# Designing a minibinder against a Streptomyces YjfA family protein

The target is a YjfA family protein from Streptomyces.

Target sequence: MGAALVLLCLSPTLAATSAAAAETAGCTRSGCTGKDPIVMGCDADAQVIEQINQGNDIELKLVWSPACQATWAKVSVNPLYQQPVYAALWQTPTLGGFAAPRPTPSITTSNPSGVSPMGDWKMTSKACWNSRNDNWEPEPLLYEEGGKVIPTALINGDCTDWI

Starting binder: QNYLVKVVVYDEDGDEDPLEDVTVSVDGETITPLSSTIDDDFKTIVFIPDTLEGLKINLPGAVVEDLEEGEQEYEVDDFEVEVQVRKLEPAQ

A model of the two together, with the target as the first chain:
Amino acid sequence: MGAALVLLCLSPTLAATSAAAAETAGCTRSGCTGKDPIVMGCDADAQVIEQINQGNDIELKLVWSPACQATWAKVSVNPLYQQPVYAALWQTPTLGGFAAPRPTPSITTSNPSGVSPMGDWKMTSKACWNSRNDNWEPEPLLYEEGGKVIPTALINGDCTDWI
Amino acid sequence: QNYLVKVVVYDEDGDEDPLEDVTVSVDGETITPLSSTIDDDFKTIVFIPDTLEGLKINLPGAVVEDLEEGEQEYEVDDFEVEVQVRKLEPAQ
């Protein structure tokens, strides 16, 4: 138990991070839905739930804020990557219905990273990217295989697992 | 320290009924997971605890405990259990 007190140098940084995140959280859970995680202060304590990479070109993260109890997608694209990248957070609805994407802002050479609007972290979520934006269909709650266009992963992109 | 814990439990006989009784707890208190789904013959539980101490996966007739960071597999009674434990990193 004395060793834990000796490690207070590490604890102050963790405590400061937790305290700062709690003081800057502008929303919680469903109150964060559709809002910008940076504007609401949720990015201050963000942690990576899942990450996928396309070589050295695309880094896609599903992230959450413990203080806000909210989740979102974060994407970074190598500025030398010459194909379009569209990214979004997807969530399943609590009461049924179709999942819909919460897309990041447009990714460009001059703005090669972005975050999606948030969703409640208790909703099952995934982050996705693809190279085409022209056929984003609402994903059904229980999407069926066999001829249905999957909005993000099956054509020219990838997704995290549902979390 | 938050961890992402993903648990996949298979029933050896492929029965779904025993899987409904699979829960997770910390120090004897059952936790409501982030998600808990049964798909065919396996159950997936995902949760984000702030400690691994006292964390248990409760099965009918068995318990998996003393989880560590990394990937682990257990065979317990009529179940196969796969566990992934990962420290969550700052997104920065």

Nothing here was measured at the bench: the structures and all effects on binding are a model's predictions.

## The binder's two ends and the target strand around Q47

Round 1 combines N2S, D21K and E89S, and is predicted to diminish binding. In the starting design, our first baseline, binder N2 lies against target Q47 and hydrogen-bonds to it, binder E89 pairs its backbone with that of target V48, and binder D21 has no lasting contact. The variant cannot be placed reliably on the target, so its contacts are unknown and no single mutation can be blamed.

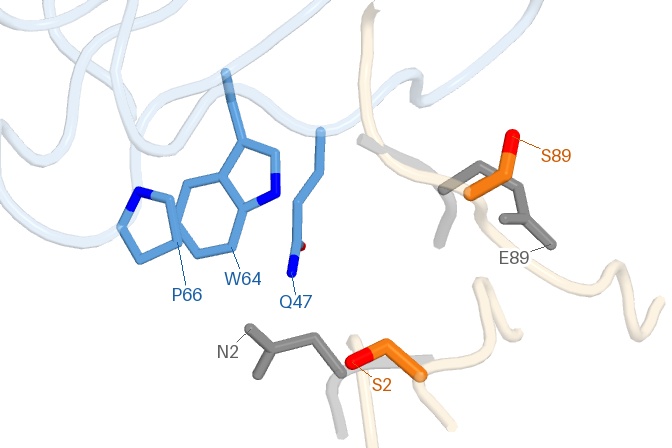
Binder mutations E89S and N2S near target Q47, W64 and P66, with old side chains in gray, new ones in orange and target residues in blue. Only one of the repeated predictions is pictured each time, with dashes for its possible hydrogen bonds; the text follows the consensus of the predictions, so the two can differ.

Round 2 tries E89F alone, and predicted binding diminishes. Phenylalanine could in principle keep the backbone hydrogen bond to target V48, so that contact does not explain why the variant has no dependable binding position.

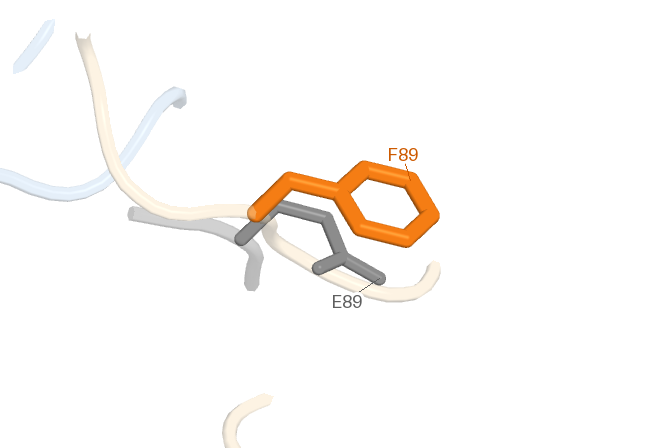
Binder mutation E89F, with no target residue near enough to draw.

In round 3, L4N is predicted to diminish binding. L4, on the binder's first strand, only grazes target I49, yet with asparagine there the complex becomes uncertain. Asparagine is polar and a poor strand former, so the cost may lie in the binder's own structure.

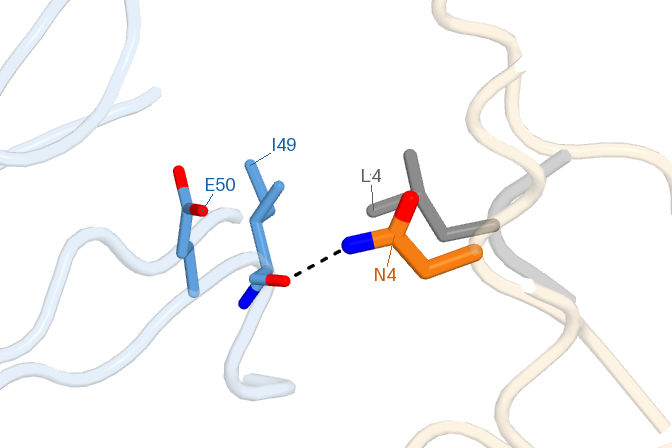
Binder mutation L4N beside target I49 and E50.

Round 4 rewrites the binder's tail with E89A, P90A and A91L, which together diminish predicted binding. In the baseline, binder A91 rests against target A46, Q47 and V63, while its backbone hydrogen-bonds to the backbone of target A46 and to target K61 and K74. Binder P90 brushes target residues 46 to 48, next to the backbone pairing made by binder E89. Losing proline may loosen the tail, but no trustworthy complex emerges and the mutations cannot be separated.

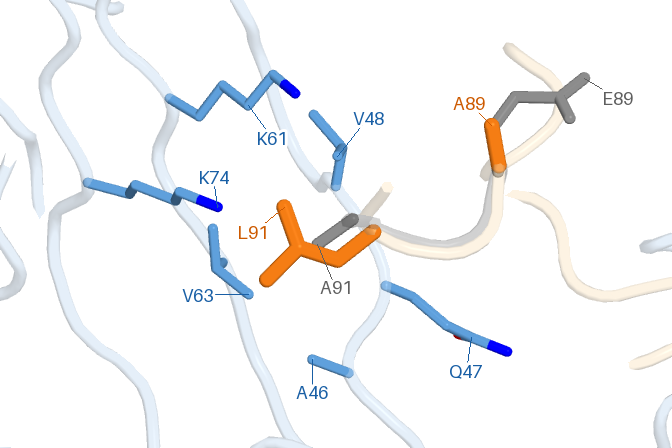
Binder mutations A91L and E89A among target A46, Q47, V48, K61, V63 and K74.

Round 5 brings L34A, R86K and P90V, a set expected to diminish binding. Binder L34 leans on target W121 and K122, and binder R86 hydrogen-bonds to the backbone of target I49. Alanine offers less surface, lysine has fewer hydrogen-bond donors, and valine lacks proline's rigid ring. Any of these could matter, since the variant's placement is unresolved. The starting design remains the baseline.

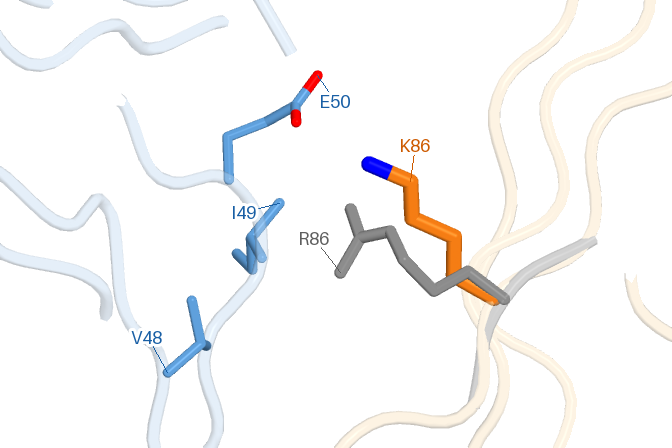
Binder mutation R86K near target V48, I49 and E50, with the variant overlaid on the baseline's pose.

## The binder's first strand

Round 6 makes V8K, which is predicted to boost binding. Neither valine nor lysine at this position holds a steady contact with the target, but nearby binder K6 gains a salt bridge to target E50. The benefit therefore looks indirect: added positive charge may suit an acidic part of the target, or the strand may settle differently. V8K is carried into the new baseline.

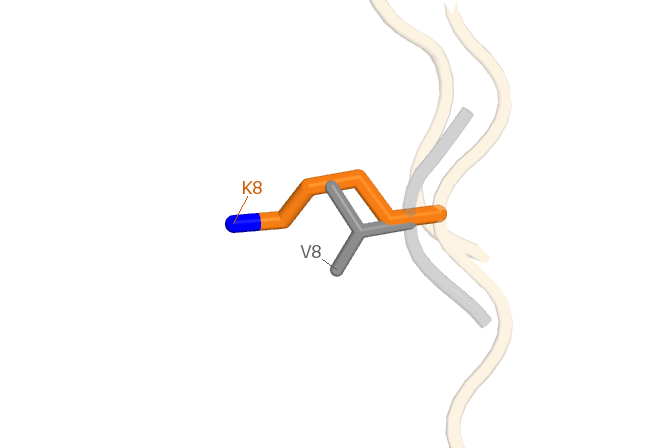
Binder mutation V8K, with no target residue close enough to appear.

In round 7, L4R, E89S and A91S are predicted to diminish binding sharply. Baseline L4 skims target I49 and E50, baseline E89 pairs with the backbone of target V48, and baseline A91 sits against target A46, Q47 and V63. Arginine and serine put polar groups at positions 4 and 91, which may suit their nonpolar neighbours poorly. Without a credible complex, that remains an inference.

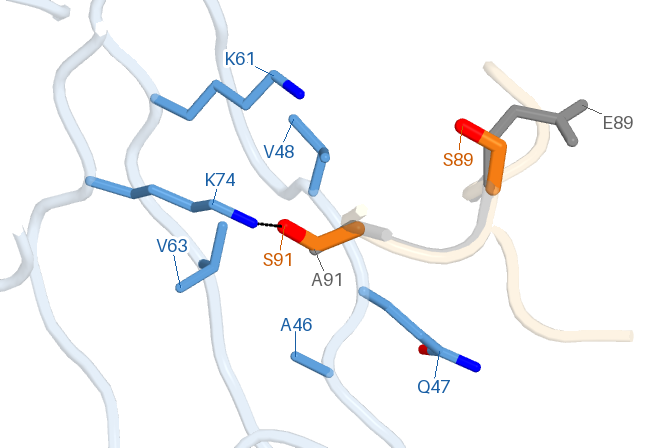
Binder mutations A91S and E89S with target A46, Q47, V48, K61, V63 and K74.

Round 8 joins L4R to V46M and A91V, and modelled binding diminishes. Besides altering positions 4 and 91 again, it changes V46 on the binder's fourth strand, which lightly touches target I163. No reliable arrangement shows what the new residues do. L4R is common to this round and the previous one but is isolated in neither, and both sets are dropped.

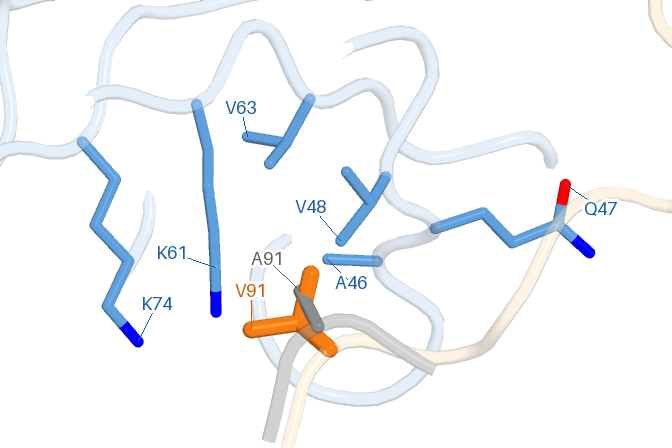
Binder mutation A91V surrounded by target A46, Q47, V48, K61, V63 and K74.

## Along target residues A46 to E50

Round 9 tests A91P, and the prediction is greatly diminished binding. Binder A91 uses its backbone to hydrogen-bond with target A46 and K74. Proline has no amide hydrogen to donate and restricts backbone shape, which plausibly disrupts this pairing and leaves the binder without a well-defined position.

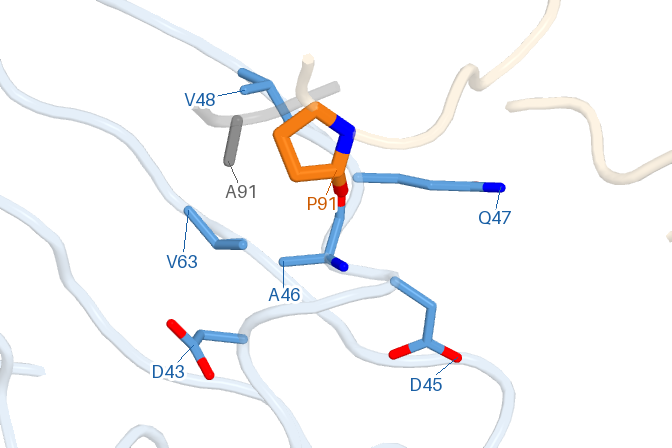
Binder mutation A91P near target D43, D45, A46, Q47, V48 and V63.

R86E, in round 10, is predicted to diminish binding severely. From the binder's eighth strand, R86 hydrogen-bonds to the backbone of target I49 and, in this baseline, forms a salt bridge with target E50. The variant's geometry is uncertain, but glutamate cannot donate that hydrogen bond and would probably repel target E50.

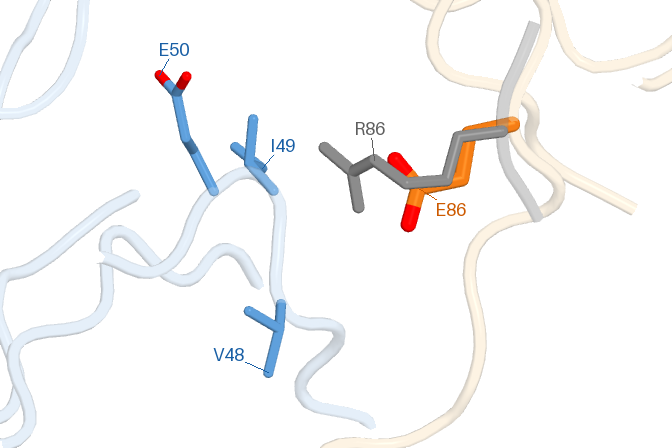
Binder mutation R86E alongside target V48, I49 and E50.

With L88Y in round 11, computed binding diminishes steeply. Binder L88 lies against target Q47 near the start of the tail, and the tyrosine variant finds no convincing fit. A longer, rigid ring with a hydroxyl may be unable to reproduce leucine's close packing.

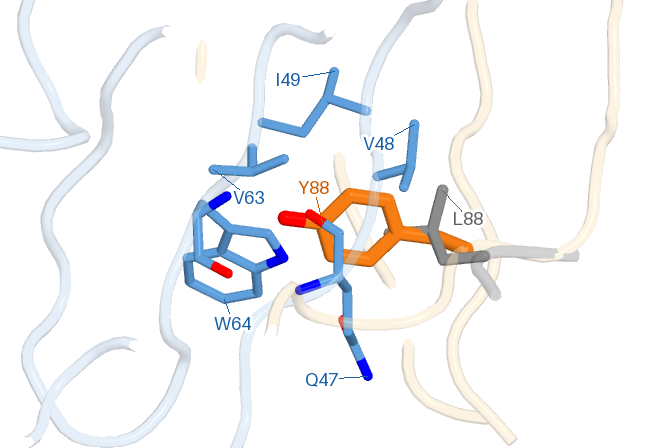
Binder mutation L88Y near target Q47, V48, I49, V63 and W64, with the variant superimposed on the baseline's pose.

Round 12 introduces N2V, which is expected to diminish binding greatly. Binder N2 both touches target Q47 and hydrogen-bonds to it. Valine is similar in size but its side chain cannot hydrogen-bond, which suggests that the amide matters, although the variant's own contacts cannot be established.

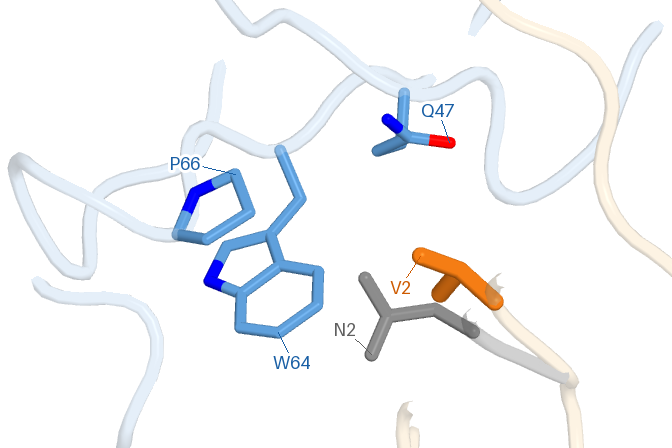
Binder mutation N2V beside target Q47, W64 and P66.

In round 13, L4I, L88A and E89Q together diminish predicted binding. Isoleucine reshapes the side chain near target I49 and E50, alanine removes most of the one lying on target Q47, and glutamine neutralizes the residue paired with target V48. Lost packing at binder position 88 is a reasonable suspect, but it is not isolated and the complex is too uncertain to check.

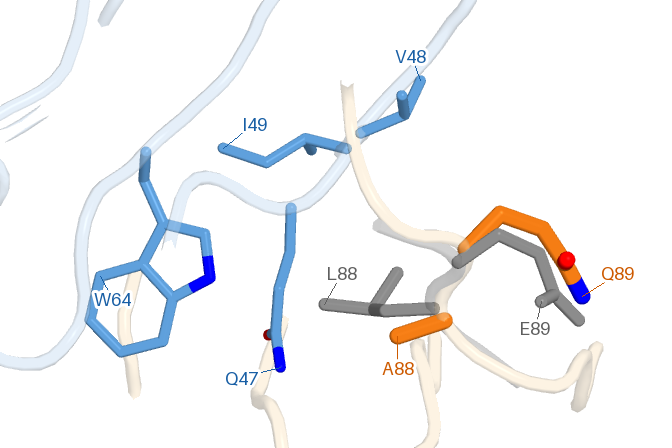
Binder mutations E89Q and L88A with target Q47, V48, I49 and W64.

Round 14 makes A91H, and binding is predicted to diminish by a wide margin. Alanine's contacts with target A46, Q47 and V63 give way to an unsettled complex. Histidine's flat, polar ring may be a poor match for this partly nonpolar site. The baseline still carries only V8K.

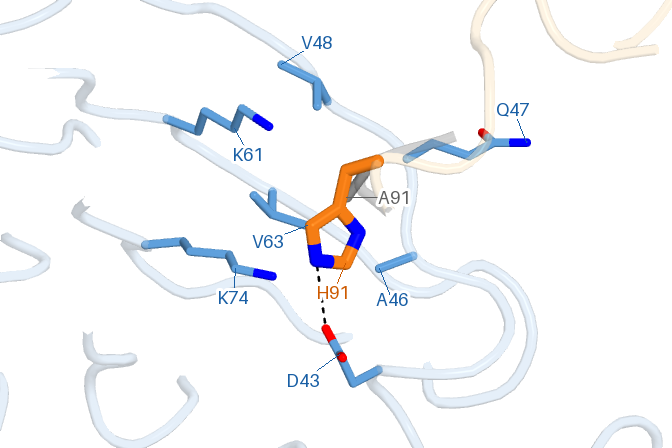
Binder mutation A91H among target D43, A46, Q47, V48, K61, V63 and K74.

## The patch around target W121 and I163, and the binder's tail

Round 15 makes L34K, which is predicted to boost binding strongly. Leucine in this binder loop simply rests against target W121. Lysine keeps that contact, reaches target I163, and hydrogen-bonds to the backbones of target W121, M123 and I163. It probably succeeds because its hydrocarbon stem can still pack while its amino tip donates to backbone carbonyls. The salt bridge from binder R86 to target E50 is lost in this model, so that bridge appears dispensable here. L34K joins the baseline.

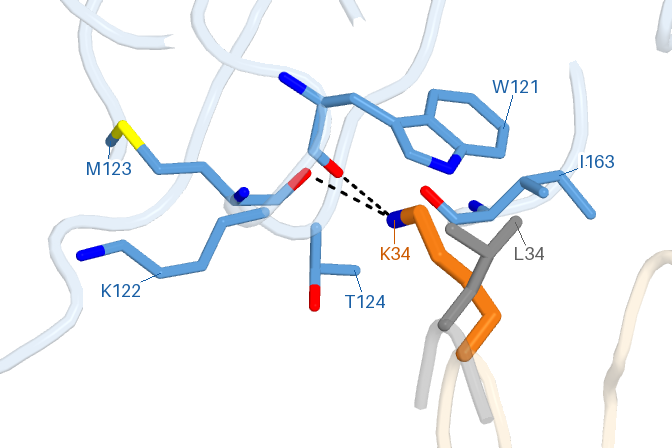
Binder mutation L34K with target W121, K122, M123, T124 and I163.

Round 16 combines V46P, E89K and A91L for a predicted boost in binding. Binder P46 lies against target I163 as valine did, and binder K89 retains the backbone pairing with target V48. Binder L91 keeps the backbone bond to target A46 and the packing with target A46 and V63. It gives up alanine's contact with target Q47 and hydrogen bond to target K74, and instead nestles against target V48 and K74.

Elsewhere, binder L4 now presses on target E50, binder K8 forms a salt bridge with target D161, and binder S35 meets target T124. Fuller packing by leucine may contribute, but the credit belongs to the set, and all three mutations are kept. A91L was also in the unfavorable set of round 4, a reminder that a losing combination does not rule out each member.

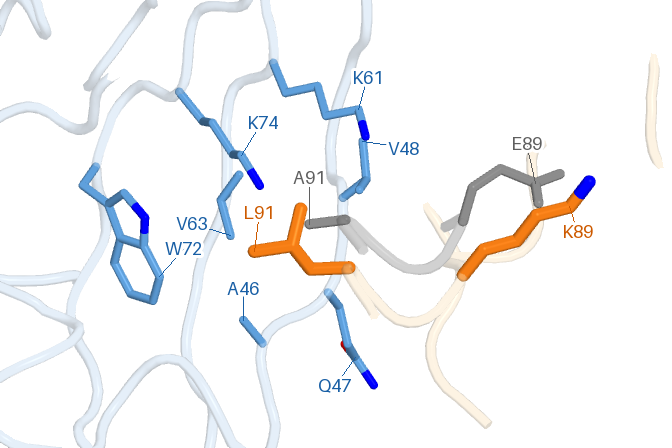
Binder mutations A91L and E89K among target A46, Q47, V48, K61, V63, W72 and K74.

## The whole interface

The best design overall carries V8K, L34K, V46P, E89K and A91L, which together are predicted to boost binding greatly over the start.

Final binder: QNYLVKVKVYDEDGDEDPLEDVTVSVDGETITPKSSTIDDDFKTIPFIPDTLEGLKINLPGAVVEDLEEGEQEYEVDDFEVEVQVRKLKPLQ

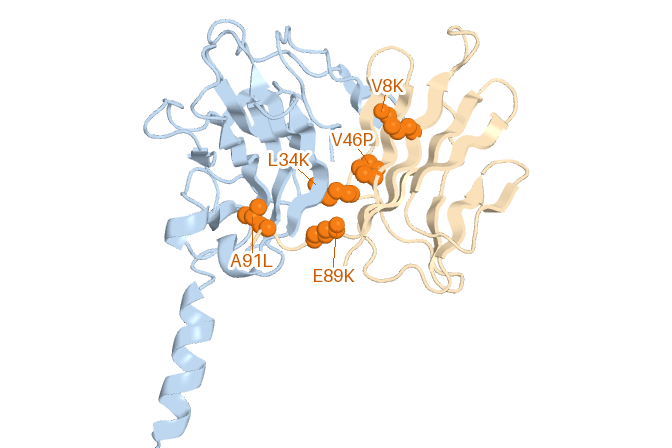
The final complex, with the target in pale blue, the binder in pale orange and side chains that differ from the start as orange spheres.

The predictions favor a binder whose tail follows target A46 to E50. Binder positions 89 and 91 pair with the target backbone, and position 91 suits alanine or, in the final combination, leucine. Target Q47 is best served by binder N2's amide and binder L88's aliphatic side chain. Binder R86 donates to the backbone of target I49 and, in the final model, again bridges to target E50, which binder L4 also touches.

They also favor lysine at binder position 34, where it combines packing with hydrogen bonds to the target backbone, supported by nonpolar binder P46 and I48 against target I163 and W121. Binder K6 and K8 supply positive charge to the acidic patch of target E50 and D161. Unmutated residues complete the confidently modelled interface: binder S36 and I38 pair their backbones with the stretch from target K148 to I150, while binder D39 and K43 hydrogen-bond to target T152 and G146, respectively.

On the binder, the predictions argue most strongly against glutamate at 86, valine at 2, tyrosine at 88, and proline or histidine at 91. They also disfavor asparagine at 4 and phenylalanine at 89.